Client: The target is a cupin type-2 domain-containing protein from Sphingomonas.

Target sequence: MKTVNDPTATAAPAPRFRKISGGAYVHRVQAMHQGEGAIDIHRFAFFAERQTPYFVMFDMPPGTSEGVHVHGVEDPSEGWLDEYYHIVEGAGIMRIDGEFVAVAKGDVIYTPAGVSHGIENAAEHGNLKVMLTVLAVLPT

Starting minibinder: DNEADTKFFLDFARRKKKKAEEVIENAIKIGGDNAPEIIKKAKEKIVQVEEDIAQVKKQAAEAAQ

Predicted structure:
């Protein structure tokens, strides 16, 4: 596959699709949103920094968590975000506006802007893998 | 569905509590300059787990109404 950033390709059309390979850019975050332990994060962003949609894969060992938070409160530059948690592998627990919600492979959980939420790998064994879809709430 | 979810929550909470109790026991046994802080943090975790258990039981009771 030819790179789109070849400086000698002045006449080539822009590519009609883009791919970010899984696992290419993983980094470890300790205590994400004041959660427990370290989780591996891979952000899939095809546009400018902070421009949505973007996607985030969490790879969470047992007992690790993303702490409960509300987007835009801790970092106003983040803005208001709608999020979808797609459970790709494993099982866990979300805390959503104070309510405990069990989640498992195949589930999709919608947390609209303003809703507090966090997720924990509650399984005894195996990682919890979650793909987040992130969308900015746009005024109309 | 609610009964299975509640069991899943409570099993996890019990494992967290048991692990925190083991941390306390080991810190007392080993000792060292950091033991008081380790014990304090583990006790705080136990308090949080007990609060989570109470909330899950409250949710289960409300769902049964």
């Amino acid at each position: 596959m030819k790179t789109v950033n070849d400086p000698t390709a002045t006449a080539a059309p822009a590519p009609r699709f883009r791919k970010i390979s899984g696992g290419a850019y993983v980094h470890r975050v300790q205590a994400m949103h004041q959660g427990e332990g370290a989780i591996d994060i891979h952000r899939f962003a095809f546009f400018a920094e902070r421009q949505t949609p973007y996607f985030v894969m969490f790879d969470m060992p047992p007992g690790t968590s993303e702490g409960v938070h509300v987007h835009g409160v801790e970092d106003p530059s983040e803005g208001w975000l709608d999020e979808y948690y797609h459970i790709v592998e494993g099982a866990g627990i979300m805390r959503i506006d104070g309510e405990f919600v069990a989640v498992a492979k195949g589930d999709v959980i919608y947390t609209p802007a303003g809703v507090s939420h966090g997720i924990e790998n509650a399984a005894e064994h195996g990682n919890l893998k979650v793909m987040l879809t992130v969308l900015a709430v746009l005024p109309t | 569905d609610n009964e299975a979810d509640t069991k899943f929550f409570l099993d996890f909470a019990r494992r967290k509590k048991k692990k925190a109790e083991e941390v306390i026991e080991n810190a007392i046994k080993i000792g060292g300059d950091n033991a008081p802080e380790i014990i304090k943090k583990a006790k705080e975790k136990i308090v949080q787990v007990e609060e989570d258990i109470a909330q899950v039981k409250k949710q289960a009771a409300e769902a049964a109404q």

Consultant: All structures and changes in binding discussed here are predictions, not measurements.

Client: The first trial is Phe12→His, in the binder's first helix, where the phenylalanine lies against the target's Glu120 and Ala122. What happens?

Consultant: Predicted binding is improved, and this becomes the incumbent. Histidine keeps those contacts, reaches the target's Ile93 and hydrogen-bonds to Glu120. A polar ring probably suits a site bordered by both a carboxylate and nonpolar groups.

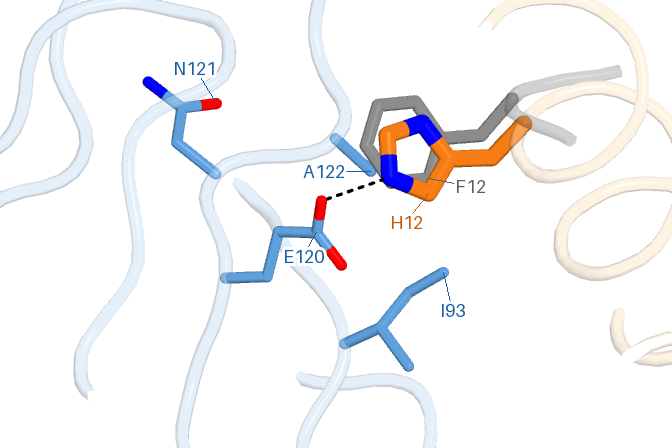
Phe12→His beside Ile93, Glu120 and Ala122, with the old side chain gray, the new one orange and target residues blue. Throughout, dashed lines are the polar contacts of just the one model drawn; the description keeps to bonds found in a majority of the models.

Client: What about Lys45→Tyr + Asp52→Lys, in the second helix? Lys45 pairs with the target's Glu36, while Asp52 pairs with its Arg95 and touches its Phe100.

Consultant: The variant is expected to be a much weaker binder, and no reliable bound position emerges. Removing the salt bridges and putting a positive charge near Arg95 could be responsible, but the mutations' effects cannot be separated.

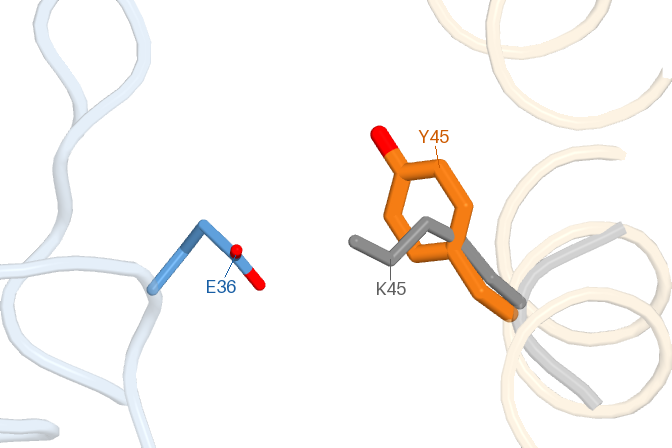
Lys45→Tyr near target Glu36, with the variant overlaid on the earlier design's pose.

Client: And Glu44→Ala, at a second-helix position with no lasting target contact?

Consultant: Predicted binding is essentially unchanged, so the incumbent stays. Alanine makes no steady contact either.

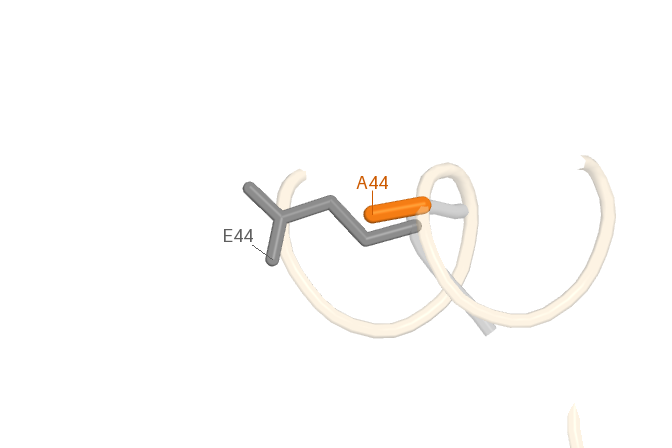
Glu44→Ala, with no target residue near enough to draw.

Client: Next is Asn2→Gln + Ala13→Phe, in the first helix. Neither original residue engages the target consistently.

Consultant: This design is predicted to bind more tightly, and both mutations are carried forward. Phe13 meets the target's Phe100, while Gln2 remains unengaged. The added hydrophobic contact is the likelier cause, though neither mutation is tested alone.

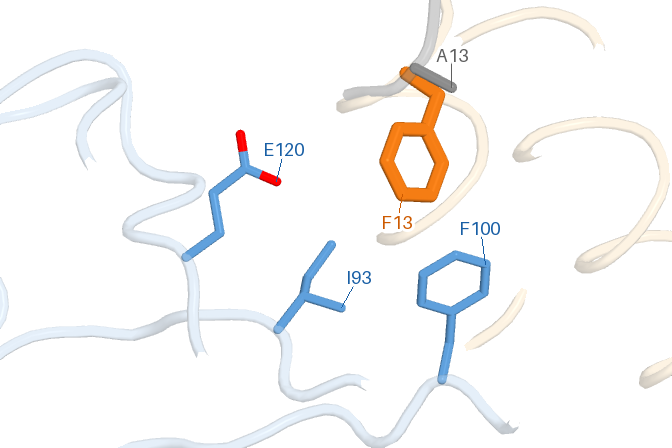
Ala13→Phe near target Ile93, Phe100 and Glu120.

Client: How does Asp5→Phe fare? That first-helix aspartate only grazes the target's Ala102.

Consultant: Predicted binding is reduced. The ring makes fuller contact with Ala102, so the contacts alone don't explain the decline.

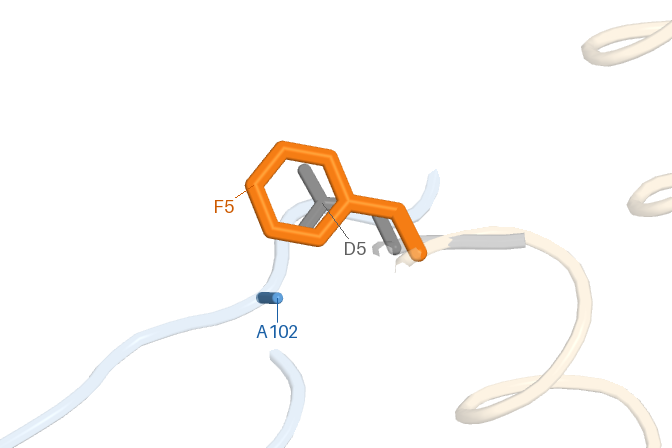
Asp5→Phe beside target Ala102.

Client: One turn along comes Phe9→Met. The phenylalanine sits against the target's Ile93, Phe100, Val101 and Ala102.

Consultant: The result is expected to be a stronger binder, and it takes over as incumbent. Methionine keeps all those partners, while the binder's Phe8 gains the target's Ala91 and its Phe13 gains Ile93. A slender, flexible chain may let its neighbors settle more closely.

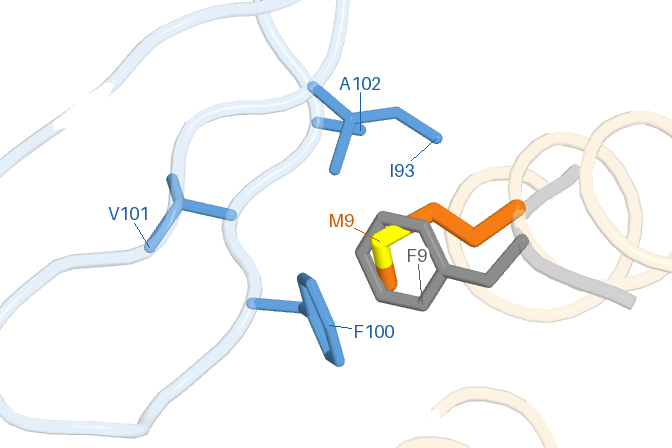
Phe9→Met among target Ile93, Phe100, Val101 and Ala102.

Client: What of Gln59→Arg, late in the second helix? The glutamine rests on the target's Glu99 and Phe100 and hydrogen-bonds to the Phe100 backbone.

Consultant: It is predicted to bind more weakly. Arginine forms a salt bridge with Glu99 but abandons Phe100. The binder's Met9 also loses Val101, and its Arg15 loses a salt bridge to the target's Glu124. The new charge pair apparently cannot make up for all this.

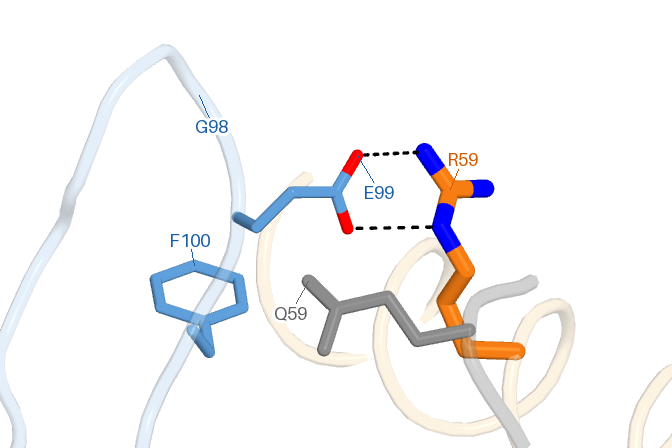
Gln59→Arg beside target Gly98, Glu99 and Phe100.

Client: And Lys16→His, where the first-helix lysine forms a salt bridge with the target's Glu120?

Consultant: Predicted binding is reduced. Histidine only brushes Glu120, and the binder's Lys45 loses its pairing with Glu36. A shorter, mostly neutral side chain is probably a poor substitute for lysine's reach and charge.

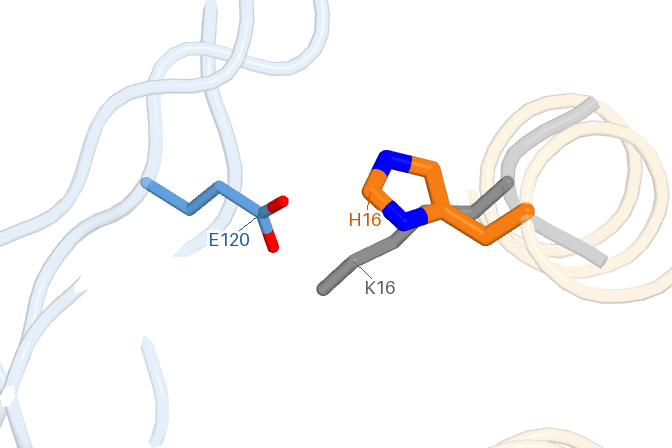
Lys16→His near target Glu120.

Client: What does Asp5→Phe do now that Met9 is in place? The aspartate lies against the target's Ala102.

Consultant: Predicted binding is sharply reduced. The ring spreads over the target's Phe100, Val101 and Ala102, but the binder's Phe8 loses Ala91 and Ala102, and Met9 loses Val101. The extra bulk seems to displace better-placed neighbors.

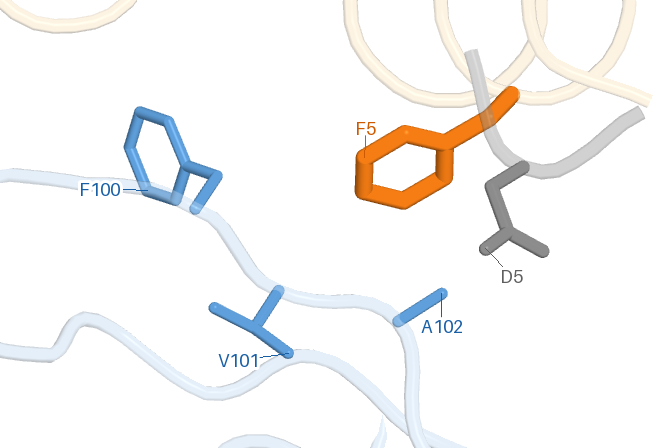
Asp5→Phe against target Phe100, Val101 and Ala102.

Client: Then Asp5→Val + His12→Arg? Asp5 touches the target's Ala102, and His12 contacts Ile93 and Ala122 while hydrogen-bonding to Glu120.

Consultant: That variant is predicted to bind far more weakly. Arginine retains Ile93 and Ala122 and forms a salt bridge with Glu120, but valine hardly reaches Ala102, and Met9 loses Val101. Arginine may fit less neatly than a ring, or valine may unsettle the helix. Either mutation could be responsible.

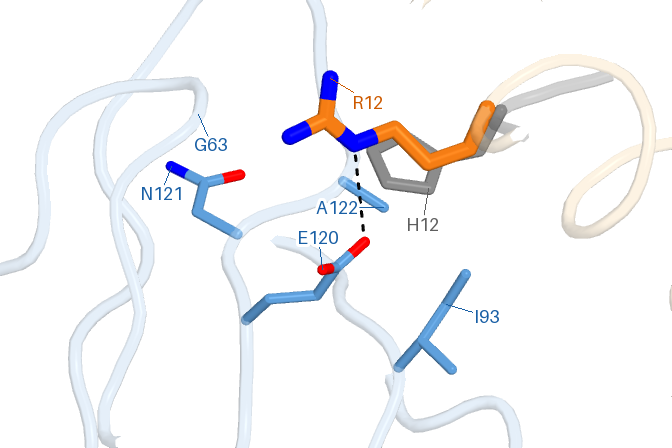
His12→Arg near target Ile93, Glu120 and Ala122.

Client: How about Asp52→Tyr, replacing the residue that pairs with the target's Arg95 and touches Phe100?

Consultant: Predicted binding is about the same, and Asp52 stays. Tyrosine keeps the Phe100 contact without the salt bridge, while the binder's Lys16 gains one with the target's Glu36. The Arg95 pairing looks dispensable, or else compensated.

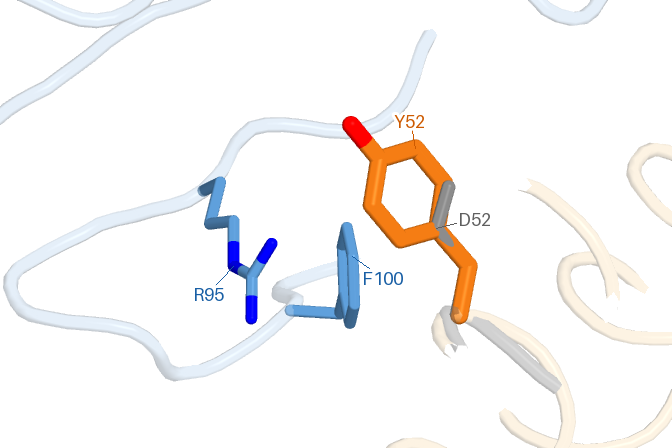
Asp52→Tyr beside target Arg95 and Phe100.

Client: Next is Phe8→Tyr. This first-helix ring covers the target's Ala91, Gly92, Ile93, Ala102 and Ala122.

Consultant: It is expected to be a weaker binder. Tyrosine hydrogen-bonds to the Gly92 backbone but loses Ala91. On this largely nonpolar patch, the bond may not repay the cost of taking a hydroxyl out of water.

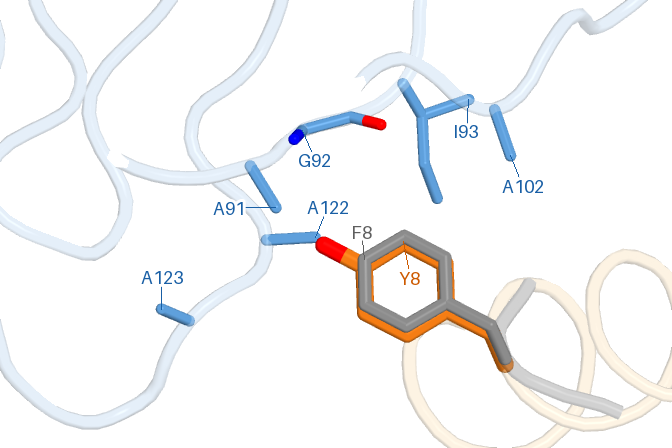
Phe8→Tyr among target Ala91, Gly92, Ile93, Ala102 and Ala122.

Client: And Met9→Leu, where methionine spans the target's Ile93, Phe100, Val101 and Ala102?

Consultant: Predicted binding is reduced. Leucine holds only Ile93 and Phe100, and the binder's Phe8 and Phe13 give up the contacts they gained with Met9. Shape seems to matter, since the shorter, branched chain is also hydrophobic but covers less of the patch.

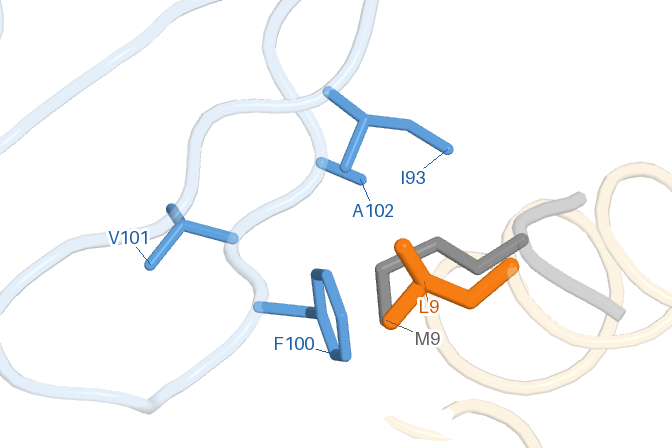
Met9→Leu near target Ile93, Phe100, Val101 and Ala102.

Client: What about Phe13→Met + Lys45→Asn? Phe13 touches the target's Ile93 and Phe100, and Lys45 pairs with its Glu36.

Consultant: Predicted binding is essentially unchanged, and neither is adopted. Methionine retains Phe100, asparagine has no steady partner, and the binder's His12 gains a hydrogen bond to the Ala122 backbone. Unless the effects cancel, position 13 accepts another hydrophobic residue and the Lys45 salt bridge contributes little.

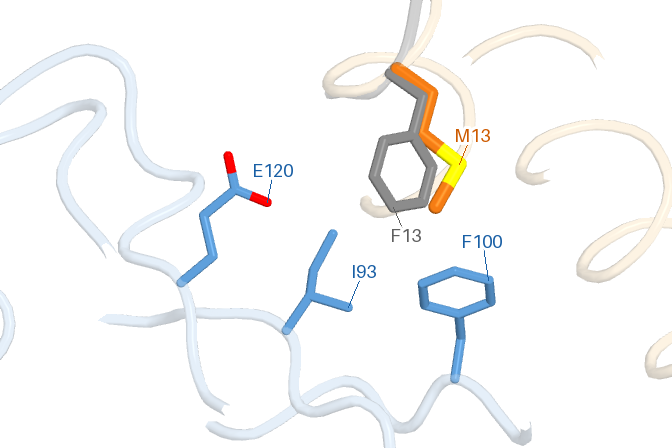
Phe13→Met near target Ile93, Phe100 and Glu120.

Client: How does Gln59→His do? Again, glutamine contacts the target's Glu99 and Phe100, including the Phe100 backbone.

Consultant: The variant is predicted to bind more weakly. Histidine makes no lasting contact, and Met9 loses Val101 and Ala102. As with arginine, the backbone hydrogen bond disappears, suggesting that glutamine's amide and length help anchor this end.

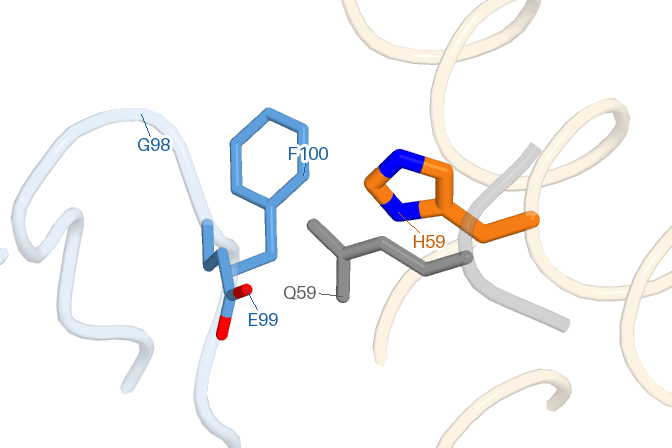
Gln59→His near target Gly98, Glu99 and Phe100.

Client: And Ile30→Thr + Ala61→Glu, one in each helix, both without steady target contact?

Consultant: Predicted binding is about the same, so the incumbent stands. The replacements also stay clear of the target.

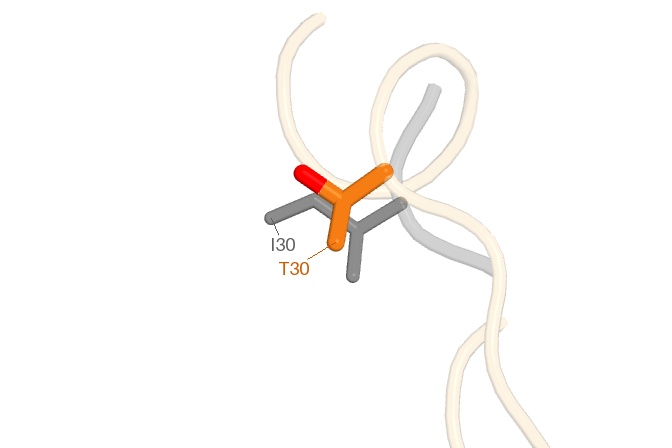
Ile30→Thr, with no target residue close enough to show.

Client: Now His12→Met + Gln59→Arg. His12 meets the target's Ile93, Glu120 and Ala122, and Gln59 meets its Glu99 and Phe100.

Consultant: This is expected to be a much weaker binder. Methionine touches Ile93, Ala122 and Ala123 but cannot replace the hydrogen bond to Glu120. Arginine again pairs with Glu99 and leaves Phe100, while the binder's Phe8 loses Ile93 and Ala122. Gln59→Arg alone costs less in the predictions, so losing histidine probably adds to the damage.

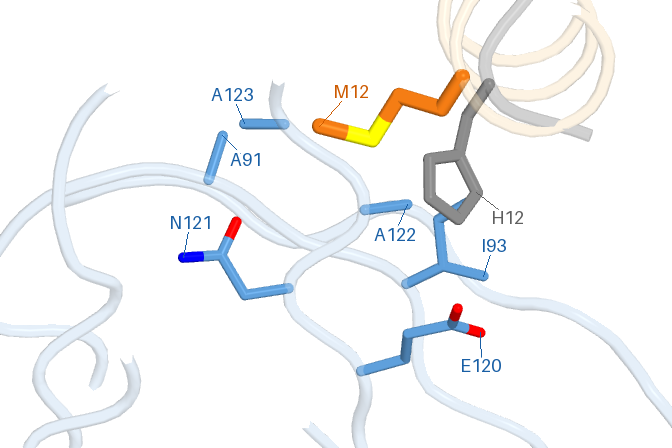
His12→Met near target Ile93, Glu120, Ala122 and Ala123.

Client: What follows from Phe13→Lys, given that the ring lies on the target's Ile93 and Phe100?

Consultant: Predicted binding is greatly reduced. Lysine keeps Phe100 and gains a salt bridge with Glu120, but loses Ile93. Methionine also loses Ile93 with little apparent cost, so the likelier problem is a charge beside the hydrophobic patch, where Lys16 already serves Glu120.

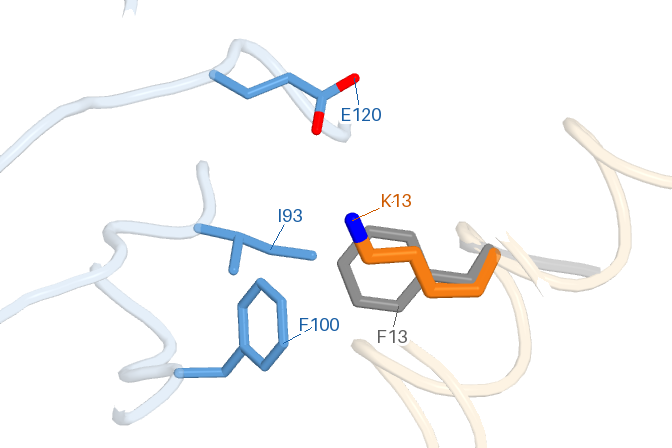
Phe13→Lys near target Ile93, Phe100 and Glu120.

Client: And Asp5→Trp, replacing the aspartate against the target's Ala102?

Consultant: It is predicted to bind far more weakly. Tryptophan contacts Phe100 instead, and the binder's Phe8 loses Ala91, Ala102 and Ala122. Like phenylalanine, this large ring probably disturbs the seating of the first helix.

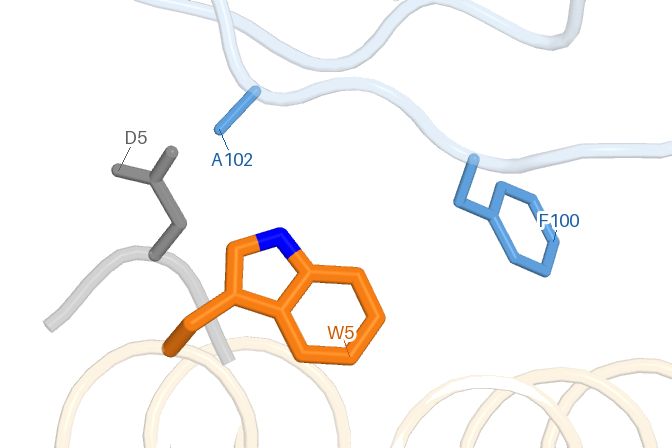
Asp5→Trp near target Phe100 and Ala102.

Client: Which design is best overall?

Consultant: The incumbent, carrying Asn2→Gln + Phe9→Met + Phe12→His + Ala13→Phe. It is expected to be a much stronger binder than the start, and its interface is modelled with confidence.

Final sequence: DQEADTKFMLDHFRRKKKKAEEVIENAIKIGGDNAPEIIKKAKEKIVQVEEDIAQVKKQAAEAAQ

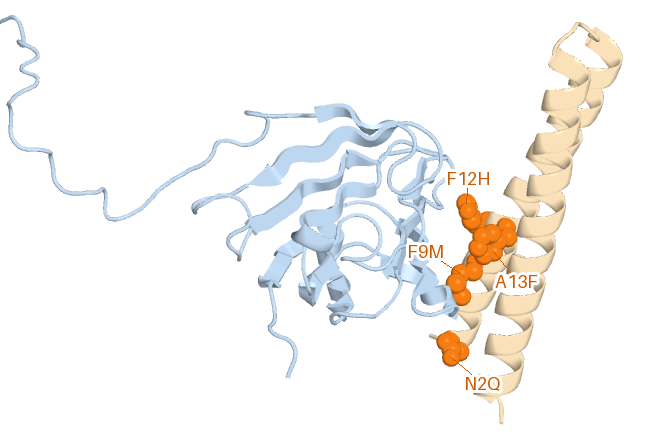
The final complex, with the target pale blue, the binder pale orange and side chains that differ from the start as orange spheres.

Client: So what does this target want from a binder?

Consultant: The predictions favor close hydrophobic cover of the target's strand surface around Ile93, Phe100 and Ala102. On the binder, that means phenylalanine at 8, flexible methionine at 9 and a sizeable nonpolar residue at 13, with Gln55 and Val56 also against Phe100.

They also favor well-placed polar partners around that patch: His12 and Lys16 for the target's Glu120, and Gln59 for its Phe100 backbone. The binder's Arg15 pairs with Glu124 but is never varied, and its salt bridges from positions 45 and 52 appear individually replaceable.

The predictions argue against large rings at 5, a hydroxyl at 8, leucine at 9 and a positive charge at 13. They also argue against trading the hydrogen bonds at 12 and 59 for salt bridges, since a new contact can come at the expense of the surrounding fit.